Target: dinitrogenase iron-molybdenum cofactor biosynthesis protein, from Bacteroidota (possibly one domain of it): MIAITSTGNTLLAGIDKYFARCSYFLLFNETDGSHIFIENNCRTAKENAGLLAVDMLLKKGVRKVISGEFGMKVKSVLDEKKIQMILISDINKTINDIITLLKGK
Starting antibody Fv, heavy (H:) and light (L:) chains, each numbered sequentially: VH: EVQLQESGPSLVKPSQTLSLTCSVTGDSVKDDGWSWIRKFPGNKLEYMGYIEMEGDTDYHPSLKSRISITRDTSKNQYYLQLNSVTTEDTATYYCAREELDYWGQGTSVTVSS VL: DIVLTQSPATLSVTPGDSVSLSCRASQSVRNNLHWYQQKSHESPRLLIKYAKTLQSGIPSRFSGSGSGTDFTLSINSVETEDFGMYFCQQFRNGLLTFGGGTKLEIK

The predicted pose of the binder on its target:
Amino acid sequence: MIAITSTGNTLLAGIDKYFARCSYFLLFNETDGSHIFIENNCRTAKENAGLLAVDMLLKKGVRKVISGEFGMKVKSVLDEKKIQMILISDINKTINDIITLLKGK
Amino acid sequence: EVQLQESGPSLVKPSQTLSLTCSVTGDSVKDDGWSWIRKFPGNKLEYMGYIEMEGDTDYHPSLKSRISITRDTSKNQYYLQLNSVTTEDTATYYCAREELDYWGQGTSVTVSS
Amino acid sequence: DIVLTQSPATLSVTPGDSVSLSCRASQSVRNNLHWYQQKSHESPRLLIKYAKTLQSGIPSRFSGSGSGTDFTLSINSVETEDFGMYFCQQFRNGLLTFGGGTKLEIK
């Protein structure tokens, strides 16, 4: 399972530069190519939003995360949990662009 | 090129609050994470904490009860407040980008009556 | 807490010598170990990140090796500008710590 940070809940949305406080996550299933958008409920946490987001994604079986950026503490926790981090800093890429690349692998 | 510069008092009395400013050029404070580090007499470095791009803070556990790191993105600055200082807080204080790839020159702070 | 122990505390060498500086972690930090140089009256300078990756602009005479608990910074043919303090730093388990440093000085 791959999680992708998204500014919206459609494939035309852009990658979100925020990991912990992104608007949505797209969960992409590498096995069957399916996907689902989930609203990021950790977005409004007063503190530790990044750690809450990592815990939530782990419970959904996420082993790879794609985001526009990652904070230092989140990087450390993701590395400890052996979750691959993929940085895509081109905010002009759409979620559809990213899924197309993942499917063409 | 990213440049950081610390400013603030060089002398603070015990029990007072130490307040330092880091001014940043060549990068936007809102687009990155920013740290405070200090070097004690005897060359010991201590990482104090940081404020991340998304605005959350994380502090060294030994300082958590008395430290605050904040930022003002309109001034392109971030700040350290350390409450209730003692002579053991005498050190050179550095601001640095989160990756610790760019550091300020450092500012020497003495805590003495 | 992960303690980083650097040895030796002081290393006296003649320019042109090749040297190795040790950093040992009290528990594994995988490759999350980084090296800094601090010359007199200067701020720290990042040399090597993730144990082995040379930072842009750092001379190729510097190299890093190791993983887990035992790490080495090597300087091939020390130059006069290399004298100063060297620190290792780790960031695993959410707590960033520095080693106690090695002073590289002229013999």
All structures and binding outcomes described here were computed by models; none was measured.

The first mutant carried two swaps in the starting design, which served as the baseline. H:Tyr50Phe, in CDR-H2, replaced a tyrosine that packed on target Met72 and hydrogen-bonded to the backbone of target Lys73. L:Phe91Trp, in CDR-L3, replaced a phenylalanine lying against target Met72, Lys73 and Ser76. The mutant was inferior by the score, and the baseline stood. Neither new side chain was placed with confidence. The larger tryptophan may have crowded its site, but the two effects cannot be separated.

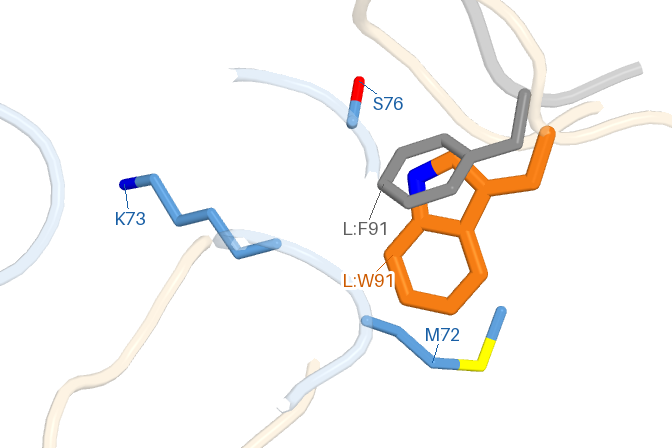
Close-up of L:Phe91Trp, with the old side chain in gray, the new one in orange and the target's Met72, Lys73 and Ser76 in blue. Throughout, dashed lines are the polar contacts of just the one model drawn; the description keeps to bonds found in a majority of the models.

L:Phe91Val was then made alone, again replacing the ring that packed on target Met72, Lys73 and Ser76. It ranked lower than the baseline, which was kept. No reliable contacts emerged for the valine. It is smaller than phenylalanine and has no aromatic ring, so it probably offered too little surface to cover the same three residues.

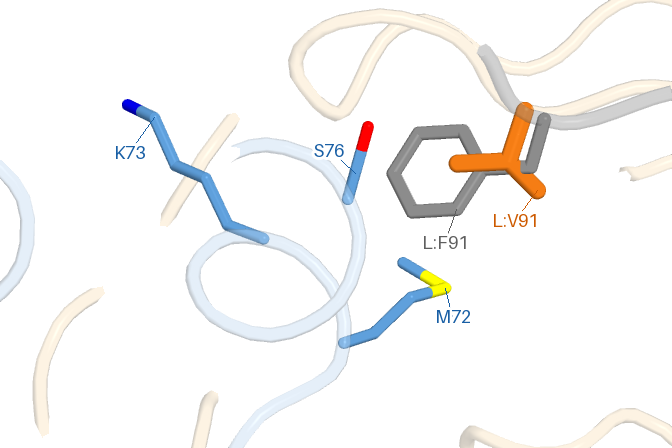
Close-up of L:Phe91Val beside the target's Met72, Lys73 and Ser76.

H:Glu54Asp changed a CDR-H2 residue that packed on target Tyr18, Ala20 and Arg21, and whose side chain hydrogen-bonded to the backbone of Ala20 and Arg21. The mutant was a poorer predicted binder, and the baseline was unchanged. The position of the aspartate stayed uncertain. Because the swap preserved the negative charge and shortened the side chain, reach is the likelier problem.

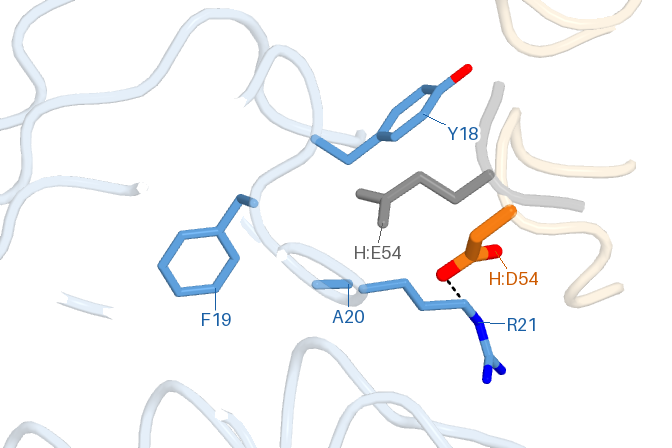
Close-up of H:Glu54Asp beside the target's Tyr18, Phe19, Ala20 and Arg21.

In CDR-H3, H:Glu98Lys replaced a glutamate that packed on target Met72 and hydrogen-bonded to that residue's backbone. The swap was predicted to destabilize the complex, so the baseline did not move. The model did not settle on contacts for the lysine. It lacks the carboxylate through which glutamate held the Met72 backbone, which may explain the drop.

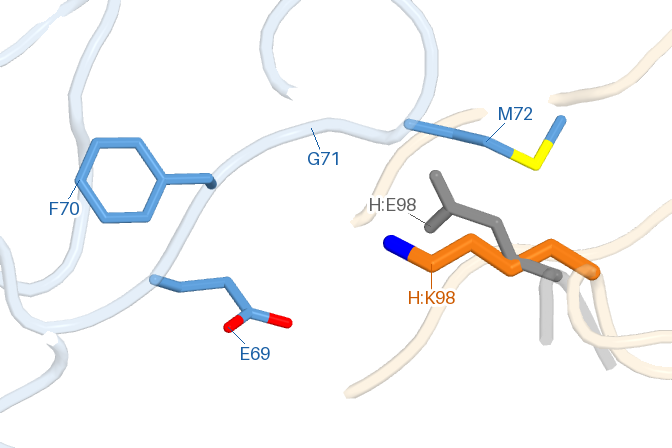
Close-up of H:Glu98Lys beside the target's Glu69, Phe70, Gly71 and Met72.

L:Asn93Tyr, in CDR-L3, altered a residue at the fringe of the interface, where the asparagine made only slight contact with target Ser76. By the score the mutant was inferior, and the baseline remained. The tyrosine had no dependable placement. Its bulk may have disturbed the neighboring contacts, though the contacts themselves do not show this.

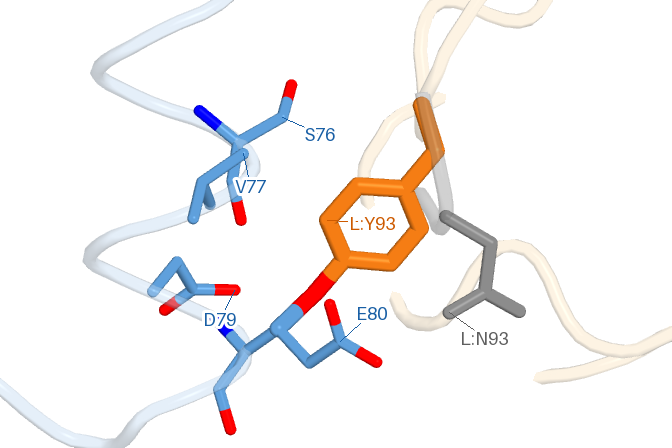
Close-up of L:Asn93Tyr beside the target's Ser76, Val77, Asp79 and Glu80.

Another double mutant joined H:Asp56Ala in CDR-H2 with L:Arg30Tyr in CDR-L1. H:Asp56 had formed a salt bridge with target Arg21. L:Arg30 had paired with target Asp79 through a salt bridge and a hydrogen bond to its backbone, although it also lay near the like-charged Lys82. The pair ranked lower, leaving the baseline in place. Contacts for both new residues were unresolved. Each swap removed a charge that had faced an opposite one, a plausible cause, but their shares are unknown.

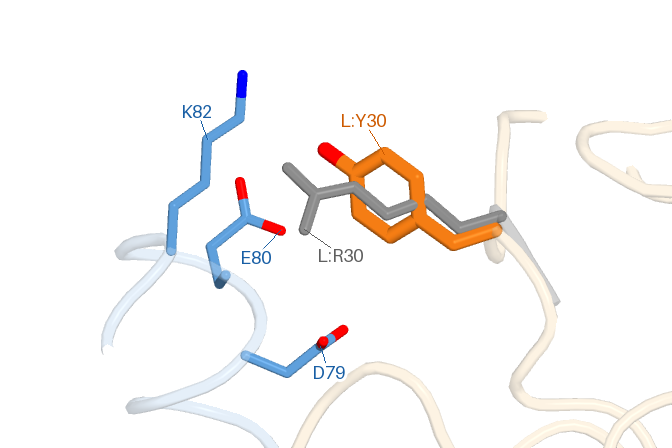
Close-up of L:Arg30Tyr, with the variant laid onto the earlier design's pose, beside the target's Asp79, Glu80 and Lys82.

H:Asp31Met replaced a CDR-H1 aspartate that formed a salt bridge with target Lys17. The result was a poorer predicted binder, and it was not carried forward. The methionine could not be placed reliably. An uncharged side chain cannot pair with a lysine, so loss of the salt bridge is the simplest explanation.

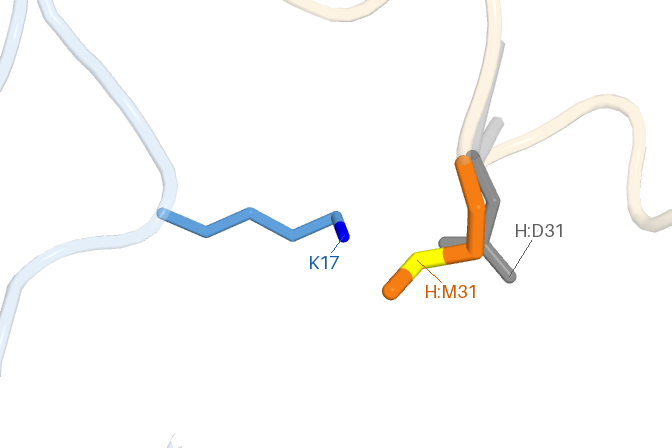
Close-up of H:Asp31Met beside the target's Lys17.

L:Leu96Gly, in CDR-L3, stripped away a side chain that had packed on target Met72. The mutant was predicted to destabilize the complex relative to the baseline, which was retained. The modelled contacts around the glycine were not trustworthy. With no side chain, glycine could not supply the nonpolar surface that leucine had offered to Met72, a likely reason for the loss.

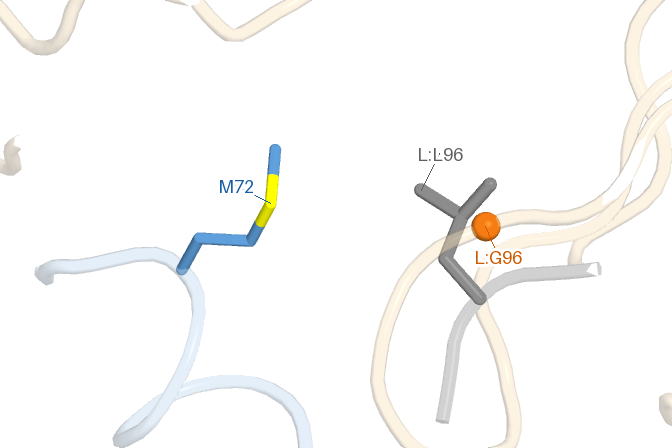
Close-up of L:Leu96Gly beside the target's Met72.

H:Asp56Gln and H:Glu98Val were made together. The aspartate had formed a salt bridge with target Arg21, while the glutamate had packed on target Met72 and hydrogen-bonded to its backbone. This mutant, too, was inferior by the score, and the baseline persisted. Neither replacement had a clear set of contacts. Both swaps discarded a negative charge, which may have mattered, but the result does not divide the effect between them.

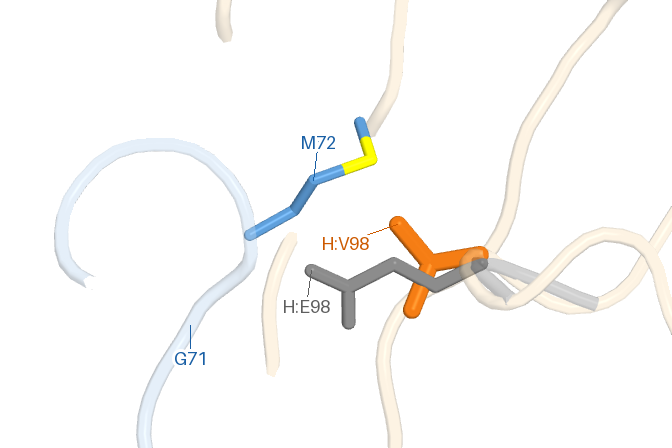
Close-up of H:Glu98Val, with the variant laid onto the earlier design's pose, beside the target's Gly71 and Met72.

Two CDR-L3 swaps followed in one mutant. L:Phe91Gln replaced the ring on target Met72, Lys73 and Ser76, and L:Gly94Ile added a branched side chain where glycine had only grazed Ser76. The mutant ranked lower, and the baseline was kept. The model was unsure where either side chain lay. Glutamine is polar and not aromatic, so it may have been a poor substitute against Met72; any contribution from the isoleucine is hidden by the pairing.

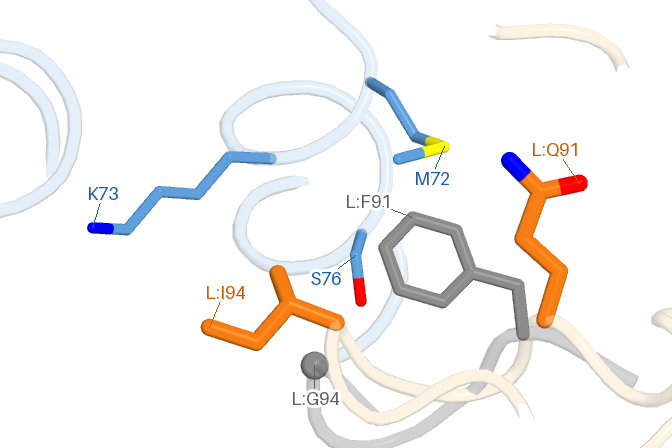
Close-up of L:Phe91Gln and L:Gly94Ile beside the target's Met72, Lys73 and Ser76.

H:Asp31Asn was combined with H:Asp58Ala. In the baseline, H:Asp31 formed a salt bridge with target Lys17, and H:Asp58, in CDR-H2, both packed on and formed a salt bridge with target Lys73. Together the swaps gave a poorer predicted binder, and neither was adopted. The new contacts were too uncertain to interpret. Two negative charges facing lysines had been removed, which fits the decline without showing which loss weighed more.

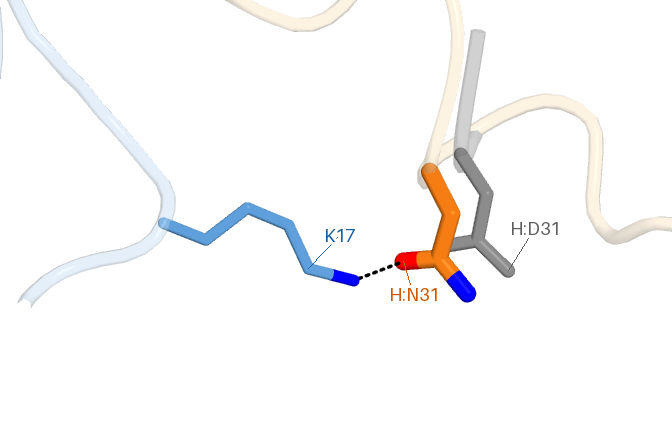
Close-up of H:Asp31Asn beside the target's Lys17.

H:Met53Tyr altered a CDR-H2 residue that packed on target Lys17, Tyr18 and Glu69. The mutant was superior by the score and became the new baseline. H:Tyr53 hydrogen-bonded to the backbone of target Lys17, Phe19 and Glu69, and packed on Tyr18, Glu69, Phe70 and Gly71. Nearby, H:Glu54 gained packing on Phe19, and H:Asp56 gained a hydrogen bond to the backbone of Ala49; L:Leu96 lost its packing on Met72. An aromatic side chain with a polar hydroxyl probably suited this loop surface better than methionine, which cannot form comparable hydrogen bonds.

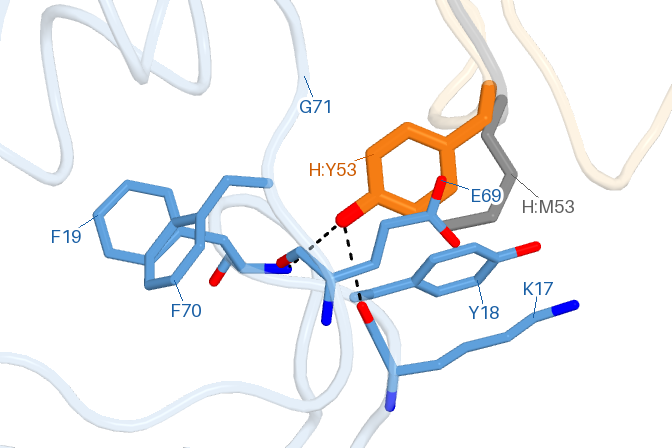
Close-up of H:Met53Tyr beside the target's Lys17, Tyr18, Phe19, Glu69, Phe70 and Gly71.

On that new baseline, H:Glu98Trp replaced the CDR-H3 glutamate that packed on target Met72 and hydrogen-bonded to its backbone. The mutant ranked far lower, and the baseline stayed put. No convincing arrangement was found for the tryptophan. As with lysine at this position, the carboxylate was gone, and that is a reasonable suspect.

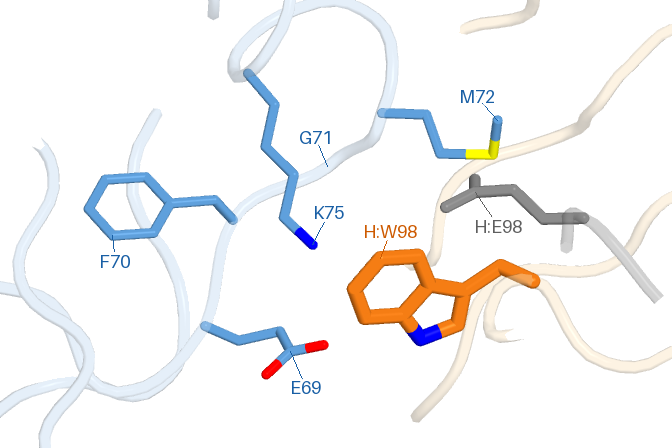
Close-up of H:Glu98Trp beside the target's Glu69, Phe70, Gly71, Met72 and Lys75.

The next mutant paired H:Asp31Asn with H:Glu54Ile. H:Asp31 formed a salt bridge with target Lys17; H:Glu54 packed on target Tyr18, Phe19 and Ala20, and hydrogen-bonded to the backbone of Phe19, Ala20 and Arg21. The pair was predicted to destabilize the complex by a large margin and was set aside. Neither side chain's contacts could be relied on. Isoleucine cannot make the hydrogen bonds that glutamate made, a probable factor, though the asparagine's share is unknown.

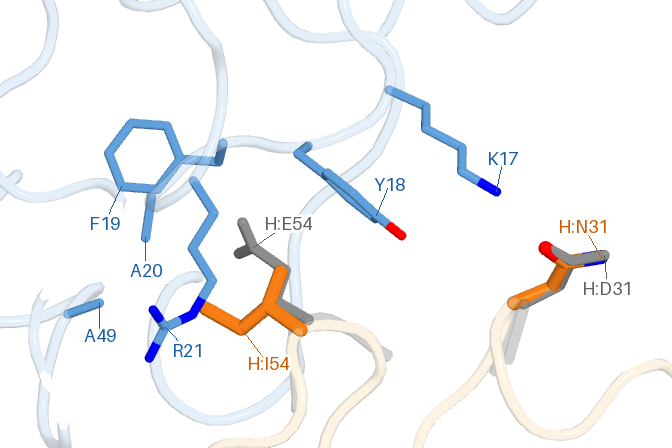
Close-up of H:Glu54Ile and H:Asp31Asn, with the variant laid onto the earlier design's pose, beside the target's Lys17, Tyr18, Phe19, Ala20, Arg21 and Ala49.

H:Tyr50His and L:Phe91Tyr were introduced together. H:Tyr50 packed on target Met72 and hydrogen-bonded to the Lys73 backbone, while L:Phe91 packed on Met72, Lys73 and Ser76. This mutant was a better predicted binder and replaced the baseline. H:His50 kept the Met72 packing but not the hydrogen bond; H:Glu52 now made one to the Lys73 backbone. L:Tyr91 kept all three of the phenylalanine's contacts. H:Tyr53 also packed on Lys17, and H:Glu99 gained a salt bridge with Lys75, while H:Asp56 lost its hydrogen bond to Ala49. The new salt bridge may have helped, but the gain cannot be assigned to either swap.

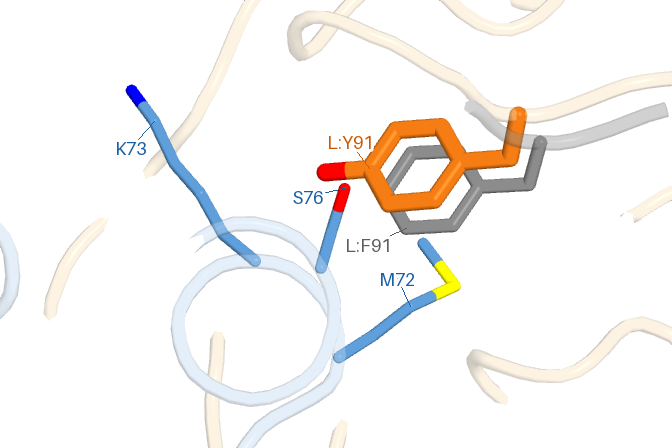
Close-up of L:Phe91Tyr beside the target's Met72, Lys73 and Ser76.

H:Tyr53Asn and L:Arg92Lys were tested as a pair. H:Tyr53 held the backbone of target Lys17, Phe19 and Glu69 and packed on Lys17, Tyr18, Glu69, Phe70 and Gly71. L:Arg92, in CDR-L3, packed on and formed a salt bridge with target Glu80. The mutant was far inferior by the score, and the baseline was retained. H:Asn53 kept only a hydrogen bond to Glu69, and L:Lys92 merely skirted Ser76. H:Glu52 and H:Glu54 also lost contacts, with Lys73 and Phe19 respectively. The small, nonaromatic asparagine probably covered too little of the loop surface, but the lost L:Arg92 salt bridge clouds the verdict.

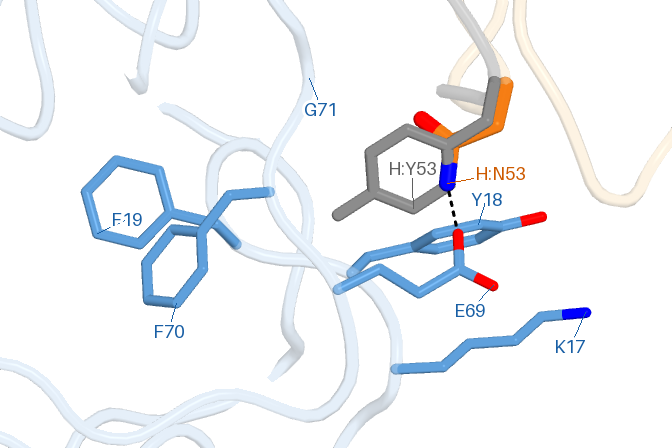
Close-up of H:Tyr53Asn beside the target's Lys17, Tyr18, Phe19, Glu69, Phe70 and Gly71.

H:Lys30Pro, in CDR-H1, was joined with H:Glu52Asp, in CDR-H2. H:Lys30 had no steady target contact, whereas H:Glu52 hydrogen-bonded to the backbone of target Lys73. The double mutant ranked higher and was adopted as the baseline. H:Pro30 lay at the edge of Lys17, H:Asp52 had no steady contact, and H:His50 lost its packing on Met72, while H:Glu54 gained packing on Arg21. Removing a positive charge from the neighborhood of Lys17 may have helped, but the contacts do not fully explain the gain, and the swaps were not separated.

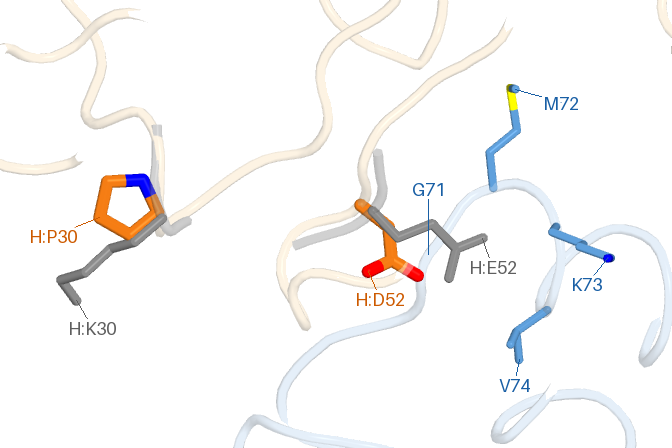
Close-up of H:Glu52Asp and H:Lys30Pro beside the target's Gly71, Met72, Lys73 and Val74.

That last baseline was the best design overall, ranking far above the start. It combined H:Met53Tyr, H:Tyr50His, L:Phe91Tyr, H:Lys30Pro and H:Glu52Asp.

Final antibody Fv, heavy and light chains: VH: EVQLQESGPSLVKPSQTLSLTCSVTGDSVPDDGWSWIRKFPGNKLEYMGHIDYEGDTDYHPSLKSRISITRDTSKNQYYLQLNSVTTEDTATYYCAREELDYWGQGTSVTVSS VL: DIVLTQSPATLSVTPGDSVSLSCRASQSVRNNLHWYQQKSHESPRLLIKYAKTLQSGIPSRFSGSGSGTDFTLSINSVETEDFGMYFCQQYRNGLLTFGGGTKLEIK

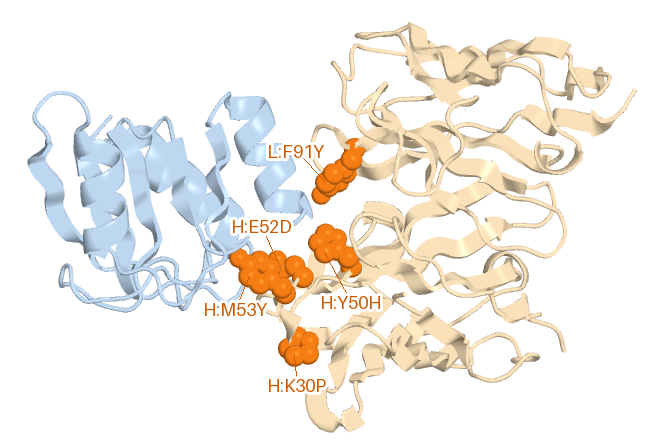
The whole final complex, with the target in pale blue, the binder in pale orange and the side chains that differ from the start as orange spheres.

The predictions favor a binder that matches this target's charges while covering its loops and Met72. At H:53, tyrosine was preferred to methionine in a direct comparison, and asparagine fared badly in a pair; an aromatic residue that can also hydrogen-bond is the best-supported choice. H:54 favors glutamate: even aspartate ranked lower alone, and isoleucine did so in a pair. H:98 also favors glutamate, since lysine and tryptophan each failed alone and valine failed in a pair.

Opposite charges are favored near the target's lysines, Arg21, Asp79 and Glu80. H:Asp31 has the clearest support, because methionine alone was worse. H:Asp56, H:Asp58, L:Arg30 and L:Arg92 are best kept for their salt bridges, but were changed only alongside other residues, so their individual worth is unproven even in the model.

At L:91, an aromatic ring of moderate size is favored. Valine was worse alone, and tryptophan and glutamine were worse in pairs; tyrosine arrived in a favorable pair, so its advantage over phenylalanine is unsettled. L:96 should keep its leucine rather than glycine, although its Met72 contact later disappeared from the model while the ranking improved. Tyrosine at L:93 is best avoided. Histidine at H:50, proline at H:30 and aspartate at H:52 belong to favorable combinations, not proven single improvements. Above all, the predictions advise against trading the acidic residues at H:31, H:54 and H:98 for nonpolar bulk.